User: The target is a DUF2241 domain-containing protein from Mobiluncus.

Target sequence: MSENATYEQMLAQINPRIGVEYVFASVTQLPPDVEPVALIREPEGITIGVTLEEAARAGLSTADPYTIITLSAPGSLDVVGLNSGIAQVLSSRSIPANIFSGIYHTHIFVPSKLANDAKAVLEDVSGQAKAWLDM

Starting antibody Fv, each chain numbered sequentially: VH: EVQLVQSGAEVKKPGESLKISCKGSGYTFTLYWIGWVRQMPGKGLEWMGMINPGFSVTWYSEKFKVQVTISADKSISTAYLQWSSLKASDTAMYYCARGLDPGGDVLDYWGQGTLVTVSS VL: DIVMTQTPLSLSVTPGQPASISCRSSQSFPQMLEYPELHWYLQKPGQSPQLLIYEASKRASGVPDRFSGSGSGTDFTLKISRVEAEDVGVYYCMQSDQWPHTFGQGTKVEIK

Predicted complex (target, then binder):
């Protein structure tokens, strides 16, 4: 199977869904009573993505929220073109994106003020891929 | 119209192998997930796992992961559920079902079911 | 695994009367998506299951508007405003929010 066919298949099934808002912060230890949607341990601290409510309770800034967009396509650790395609399409529209590839879903965090634009762009590319595969 | 047609009922002995099928029609097979659901006699529904034929990706419930193999042949729009060695406890009705919308895992169309009976 | 608990397990209803089925999850669904990943299926006698309600409140194609779903957090409800003879069967809720996906134990609806 060609890698182009795999890429188009992935795009056709992304089905982007807008979710709730998060903020990202670096902490020295995980605050009590939060369940981060994302967590990366770095030498400088722990980067966490938490809801606005969790951030407020933990004394973290809520000034720069990101909205999660969850894709139905399974996450890909081998990056068979999906992550690079998403990043290219969003960057061509000046939309910053943090892409988290889970085992079951790929999640994209974009600035909340751009979330609707990001969803529309992703739907457009998905629609084009569906049309191509249905030929 | 979307249809999922499953292979016929099976009567087997413990230790035998079995492969049952689920053929999809009326839609683009490679754009949708196919899930497998078990219903033991007189019992409720249990989710077993699912396959995306377009991605060639298969996910299993941990309970079933070593007991069955889920596969598909996209050239004939068919998904499979198979056992290498059946047990009496595998006696059940097995359903395949299609996901709602492309890429969705909500099961909107269901096959008619395949009754598998395993007895000495 | 998330345990989905349905109440009641059995329900006898006079035709034309309302029915209500509750589904409670062992833990709250995360606030990741706009709609809860909680769905309702009907298995009529001798038939395969069919989708009724998805994402807590959305009716599947062809499902009559006498069926409605609601709920959030851990508590979800399926309502039938006027039960008809064709509505008999076993109703299952199902969550697809977390792996593995799990069904409730089922609620059998019968006509009195």
């Amino acid at each position: 199977m060609s890698e182009n066919a795999t890429y188009e298949q992935m795009l056709a099934q992304i089905n982007p869904r807008i979710g709730v808002e998060y903020v990202f912060a670096s902490v020295t230890q995980l605050p009590p009573d939060v369940e981060p949607v994302a967590l990366i341990r770095e030498p400088e601290g722990i980067t966490i993505g938490v809801t606005l409510e969790e951030a407020a309770r933990a004394g973290l800034s809520t000034a720069d929220p990101y909205t999660i967009i969850t894709l139905s396509a399974p996450g890909s650790l081998d990056v068979v073109g999906l992550n690079s395609g998403i990043a290219q399409v969003l960057s061509s529209r000046s939309i910053p994106a943090n892409i988290f590839s889970g085992i079951y879903h790929t999640h994209i965090f974009v600035p909340s003020k751009l979330a609707n634009d990001a969803k529309a762009v992703l739907e457009d590319v998905s629609g084009q891929a569906k049309a191509w595969l249905d030929m | 119209e979307v249809q999922l047609v499953q292979s016929g009922a099976e009567v087997k002995k413990p230790g035998e192998s079995l492969k049952i099928s689920c053929k999809g029609s009326g839609y683009t097979f490679t754009l949708y997930w196919i899930g497998w659901v078990r219903q033991m006699p007189g019992k409720g529904l249990e989710w077993m796992g699912m396959i995306n034929p377009g991605f060639s990706v298969t996910w299993y419930s941990e309970k079933f992961k070593v007991q069955v193999t889920i596969s598909a042949d996209k050239s004939i729009s068919t998904a499979y559920l198979q056992w290498s060695s059946l047990k009496a406890s595998d006696t059940a009705m097995y359903y395949c079902a299609r996901g709602l919308d492309p890429g969705g895992d909500v099961l909107d169309y269901w096959g008619q079911g395949t009754l598998v009976t395993v007895s000495s | 695994d998330i345990v989905m608990t349905q109440t009641p397990l059995s329900l006898s209803v006079t035709p034309g009367q309302p029915a209500s089925i509750s589904c409670r999850s062992s833990q709250s669904f995360p606030q990741m998506l706009e709609y809860p990943e909680l769905h309702w299926y009907l298995q009529k006698p001798g038939q395969s299951p069919q989708l009724l309600i998805y994402e807590a409140s959305k009716r599947a194609s062809g499902v009559p508007d006498r069926f409605s779903g609601s709920g959030s957090g851990t508590d979800f409800t399926l309502k039938i405003s006027r039960v008809e003879a064709e509505d008999v069967g076993v109703y299952y809720c199902m969550q697809s929010d977390q792996w593995p996906h799990t069904f409730g134990q089922g609620t059998k609806v019968e006509i009195k």

Reply: Every structure and effect discussed here is predicted, and none is measured.

User: Would heavy Gly54Asp improve the starting design?

Reply: No, it is a predicted setback. Heavy Gly54 only grazes target Gln9, and the aspartate variant cannot be placed reliably on the target. This CDR-H2 position may need glycine's small size or backbone freedom.

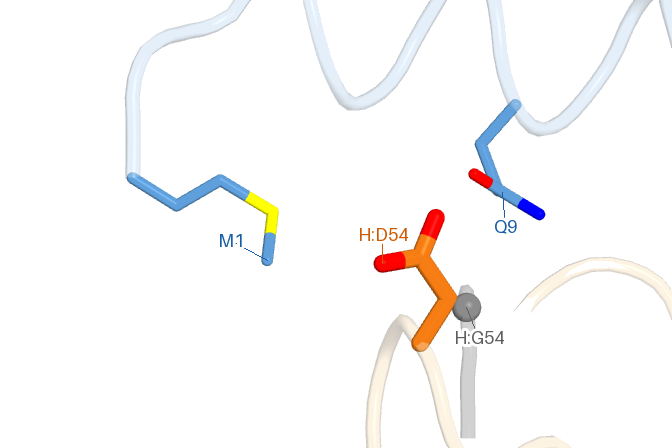
Heavy Gly54Asp laid onto the earlier pose, with the old residue gray, the new one orange, and target Met1 and Gln9 blue. Dashes in these pictures mark polar contacts in a single prediction; the description keeps to bonds found in a majority of the models.

User: Does heavy Phe55Lys bind more tightly or more loosely?

Reply: More loosely, by prediction. Heavy Phe55 rests against target Gln9, Met10 and Gln13, whereas the lysine variant has no dependable pose. A flexible, charged chain probably substitutes poorly for the ring.

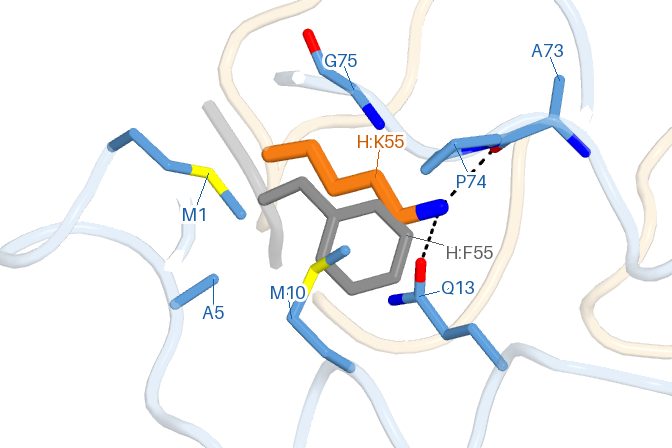
Heavy Phe55Lys near target Met10, Gln13, Ala73 and Pro74.

User: What does heavy Leu31Ile do to affinity?

Reply: It raises predicted affinity greatly, giving the best design so far. In CDR-H1, leucine only skims target Gln9, Ala12, Gln13, Leu133 and Asp134. Isoleucine settles against Gln9, Ala12, Gln13 and Lys130, so branching nearer the backbone may suit this helical surface.

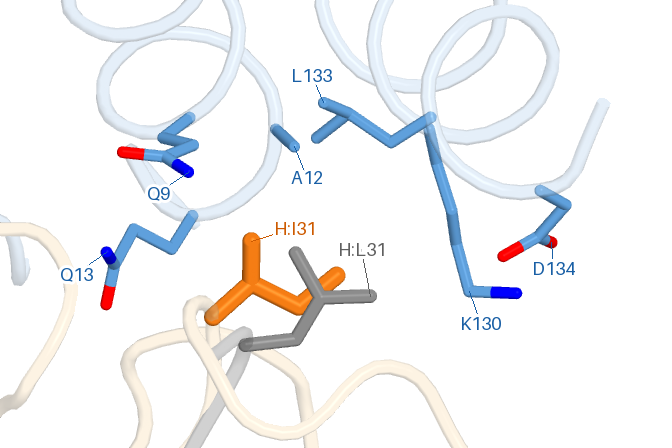
Heavy Leu31Ile beside target Gln9, Ala12, Gln13 and Lys130.

User: Would adding heavy Phe55Trp and light Met32Thr improve that design?

Reply: No, the pair is a computed setback. Tryptophan keeps much of the ring's footprint, trading target Val79 for Ser72 and Leu77. Threonine loses methionine's packing with target Ile68 and His107 and its backbone hydrogen bond to Val20. That loss is a plausible cause, though the mutations are not separated.

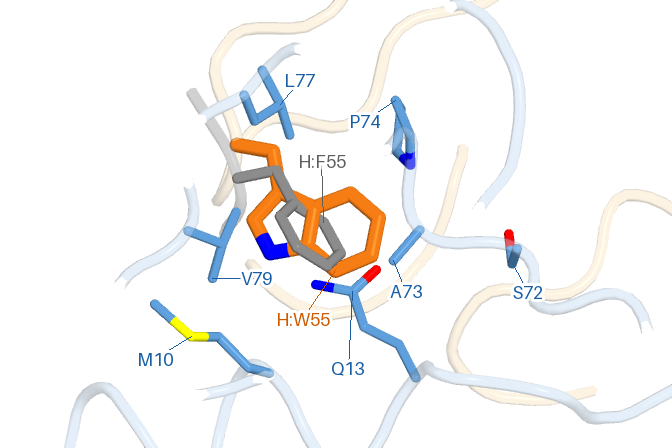
Heavy Phe55Trp among target Met10, Gln13, Pro74 and Leu77.

User: Do heavy Phe55Tyr and heavy Asp108Glu together tighten or loosen binding?

Reply: They tighten predicted binding, and both carry forward. Tyrosine holds target Met10, Gln13 and Pro74 but gives up Ala73 and Val79 here. Elsewhere, heavy Val57 gains packing with target Pro74, and light Glu34 with target Ile18. Neither residue at heavy 108 steadily contacts the target, and this round alone cannot assign credit.

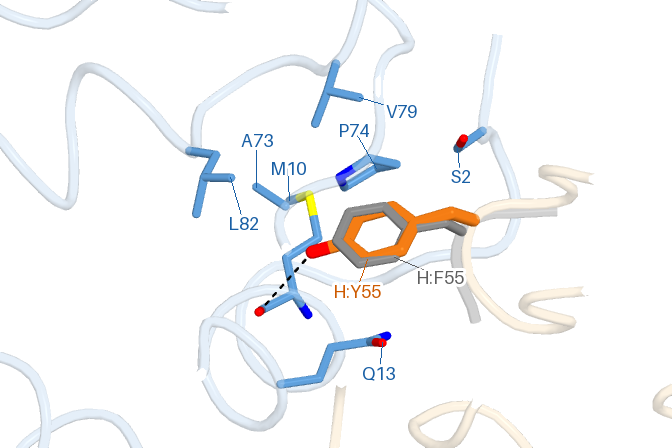
Heavy Phe55Tyr among target Met10, Gln13, Pro74 and Val79.

User: What does heavy Tyr55Phe alone do to affinity?

Reply: Nothing meaningful; predicted affinity holds steady, and tyrosine stays. Phenylalanine adds target Ala73, Val79 and Leu82 to the shared contacts without benefit. The hydroxyl seems dispensable, which points to heavy Asp108Glu for the previous gain, although no direct contact explains it.

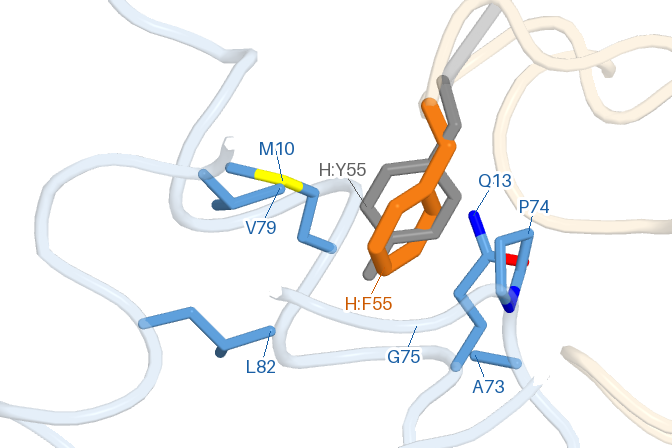
Heavy Tyr55Phe among target Met10, Pro74, Val79 and Leu82.

User: Would heavy Ile31Val improve the best design so far?

Reply: No, it is a modelled setback. Valine keeps target Ala12 and Gln13 but loses Gln9, while heavy Pro102 loses target Lys130. A new salt bridge from heavy Asp105 to target Arg17 apparently cannot compensate. Branching alone seems insufficient without isoleucine's extra carbon.

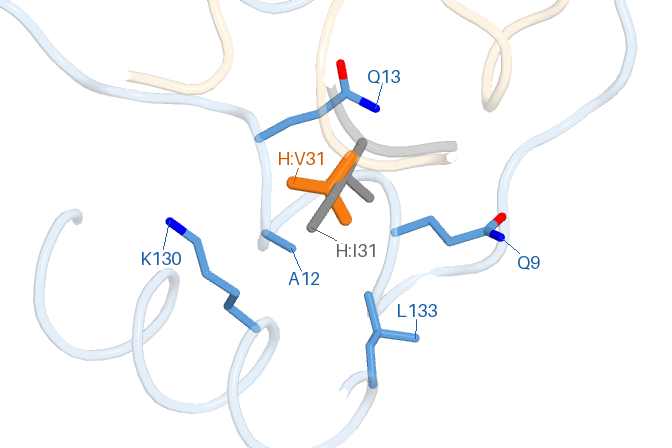
Heavy Ile31Val beside target Gln9, Ala12 and Gln13.

User: Does heavy Pro102Gly bind more tightly or more loosely?

Reply: Far more loosely, by prediction. This CDR-H3 proline lies against target Gln13 and Lys130, while glycine merely brushes Gln13. Removing the ring probably costs both contact surface and loop rigidity.

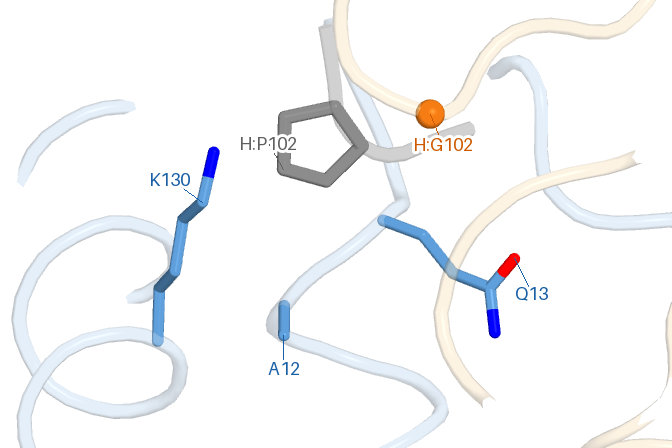
Heavy Pro102Gly near target Ala12, Gln13 and Lys130.

User: What do heavy Ile31Asn and light Leu33Thr do to affinity?

Reply: They lower computed affinity sharply. Asparagine makes only glancing contacts where isoleucine fits against target Gln9, Ala12 and Gln13. Threonine gives up leucine's hold on target Arg17 and just grazes Gly19 and Val20. Both sites may prefer nonpolar side chains, but their shares of the loss are unknown.

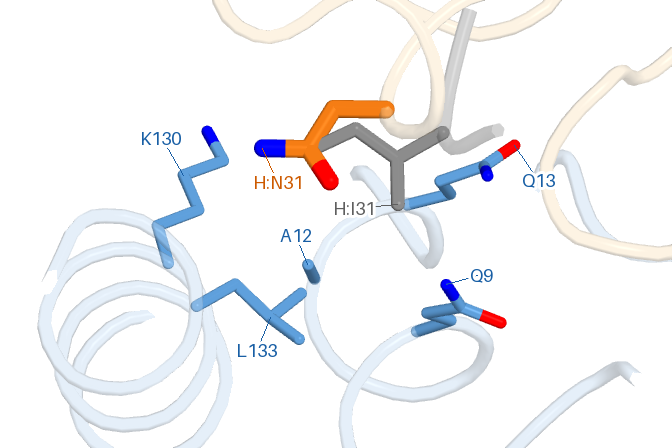
Heavy Ile31Asn beside target Gln9, Ala12, Gln13 and Lys130.

User: Would heavy Pro102Gly with light Met32Leu be an improvement?

Reply: No, it is a large predicted setback. No trustworthy pose emerges, so it is unclear whether leucine can replace methionine against target Ile68 and His107. Heavy Pro102Gly is already very damaging alone, so this says little about leucine.

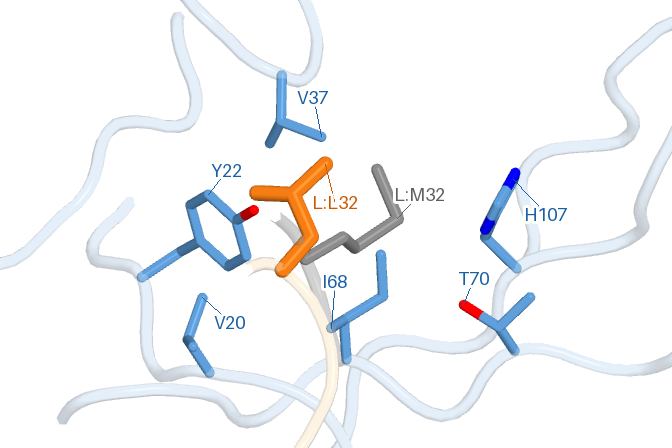
Light Met32Leu near target Val20, Ile68 and His107.

User: Do heavy Gly103Glu and light Leu33Gln tighten or loosen binding?

Reply: They loosen modelled binding greatly, leaving the pose uncertain. Heavy Gly103 skims target Gln13, Asn15 and Ser72, where glutamate may lack room, and glutamine may disturb light Leu33's fit against target Arg17. Either or both could be responsible.

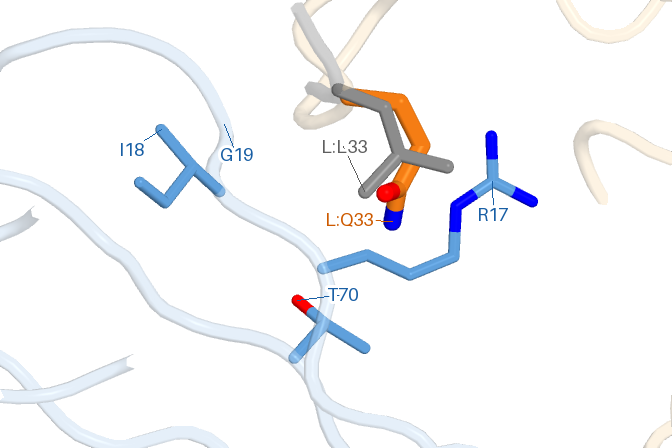
Light Leu33Gln near target Arg17, Ile18, Gly19 and Thr70.

User: What do heavy Asp101Asn and light Ser96Thr do to affinity?

Reply: They raise predicted affinity, and both join the best design so far. Neither original residue steadily contacts the target. Afterward, heavy Asn101 just brushes target Asn15, and light Thr96 still has no lasting contact. Removing a charge or adding a methyl group might settle the loops, but the contacts do not explain the gain.

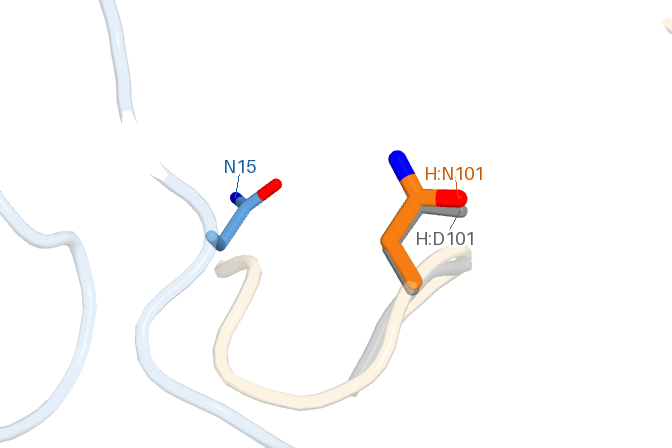
Heavy Asp101Asn beside target Asn15.

User: Would swapping in light Glu37Trp improve on that?

Reply: No, a setback is expected. Glutamate forms a salt bridge with target Arg17. Tryptophan leans against that arginine instead, and light Leu33 loses its contact with it. Opposite charge appears to serve better here than aromatic bulk.

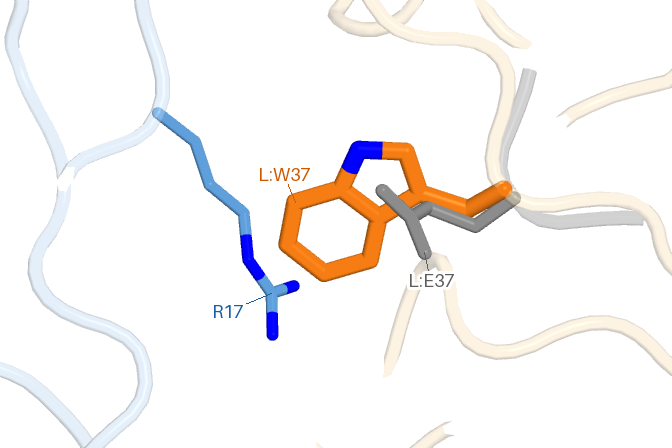
Light Glu37Trp beside target Arg17.

User: Does heavy Gly104Thr with light Leu33Pro bind more tightly or more loosely?

Reply: Far more loosely, as modelled. Threonine gains packing with target Asn15, while proline meets target Val20 instead of Arg17. Neighboring light Met32 loses its backbone hydrogen bond to target Val20 and its contacts with Ile68 and His107. Proline may distort CDR-L1 along the target strand, though its effect is not isolated.

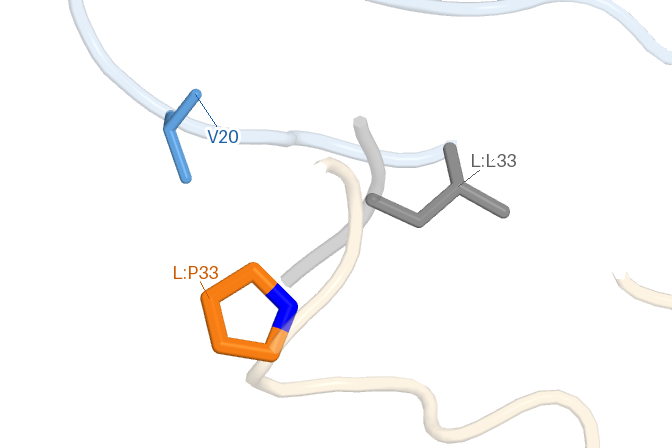
Light Leu33Pro near target Val20, with the old binder laid onto the new pose.

User: What does heavy Ile31Leu do to affinity?

Reply: It lowers predicted affinity, so isoleucine stays. Both side chains contact target Gln9, Ala12 and Gln13 here, but with leucine, heavy Pro102 loses its packing against target Gln13. As in the earlier comparison of these isomers, shape seems to matter beyond hydrophobicity.

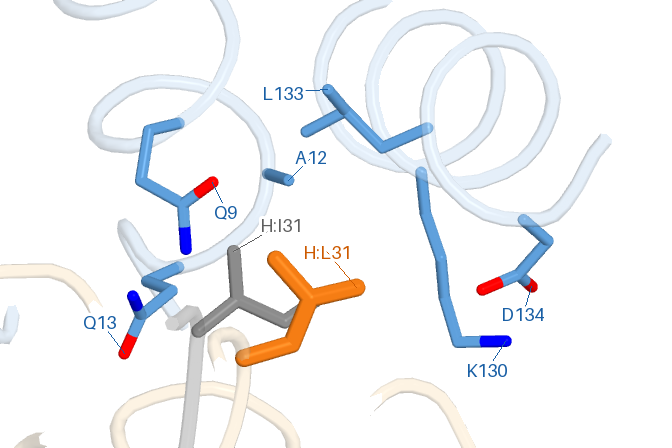
Heavy Ile31Leu beside target Gln9, Ala12, Gln13 and Lys130.

User: Which design ranks best overall?

Reply: The one carrying heavy Leu31Ile, Phe55Tyr, Asp101Asn and Asp108Glu with light Ser96Thr. It is predicted to bind far better than the start, with a confidently modelled interface.

Its sequence: VH: EVQLVQSGAEVKKPGESLKISCKGSGYTFTIYWIGWVRQMPGKGLEWMGMINPGYSVTWYSEKFKVQVTISADKSISTAYLQWSSLKASDTAMYYCARGLNPGGDVLEYWGQGTLVTVSS VL: DIVMTQTPLSLSVTPGQPASISCRSSQSFPQMLEYPELHWYLQKPGQSPQLLIYEASKRASGVPDRFSGSGSGTDFTLKISRVEAEDVGVYYCMQTDQWPHTFGQGTKVEIK

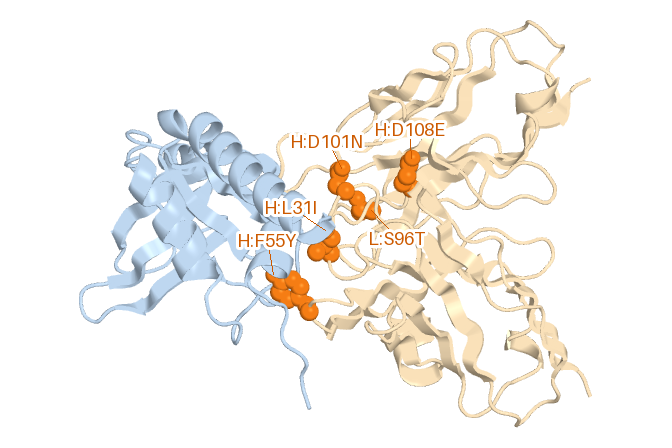
The whole final complex, with the target pale blue, the binder pale orange and side chains that differ from the start as orange spheres.

User: What does this target want from a binder?

Reply: Around target Gln13, the predictions favor closely fitted side chains: isoleucine at heavy 31, tyrosine or phenylalanine at heavy 55, and proline at heavy 102. Heavy Thr30 and Asn52 hydrogen-bond to that glutamine, and heavy Thr28 to target Asp134, while heavy Trp59 and light Trp99 meet target Tyr104.

Along the target's strands, they favor a CDR-L1 whose backbone pairs light Met32 with target Val20 and light Glu34 with target Ile18. The methionine reaches target Ile68 and His107, while nonpolar light Leu33 and acidic light Glu37 engage target Arg17. Heavy Glu108 and the pairing of heavy Asn101 with light Thr96 also appear helpful, despite little direct contact.

The predictions argue against aspartate at heavy 54, lysine at heavy 55, leucine or valine at heavy 31, glycine at heavy 102 and tryptophan at light 37. Replacing light Met32, light Leu33, heavy Gly103 or heavy Gly104 also looks risky, though that evidence comes only from paired mutations.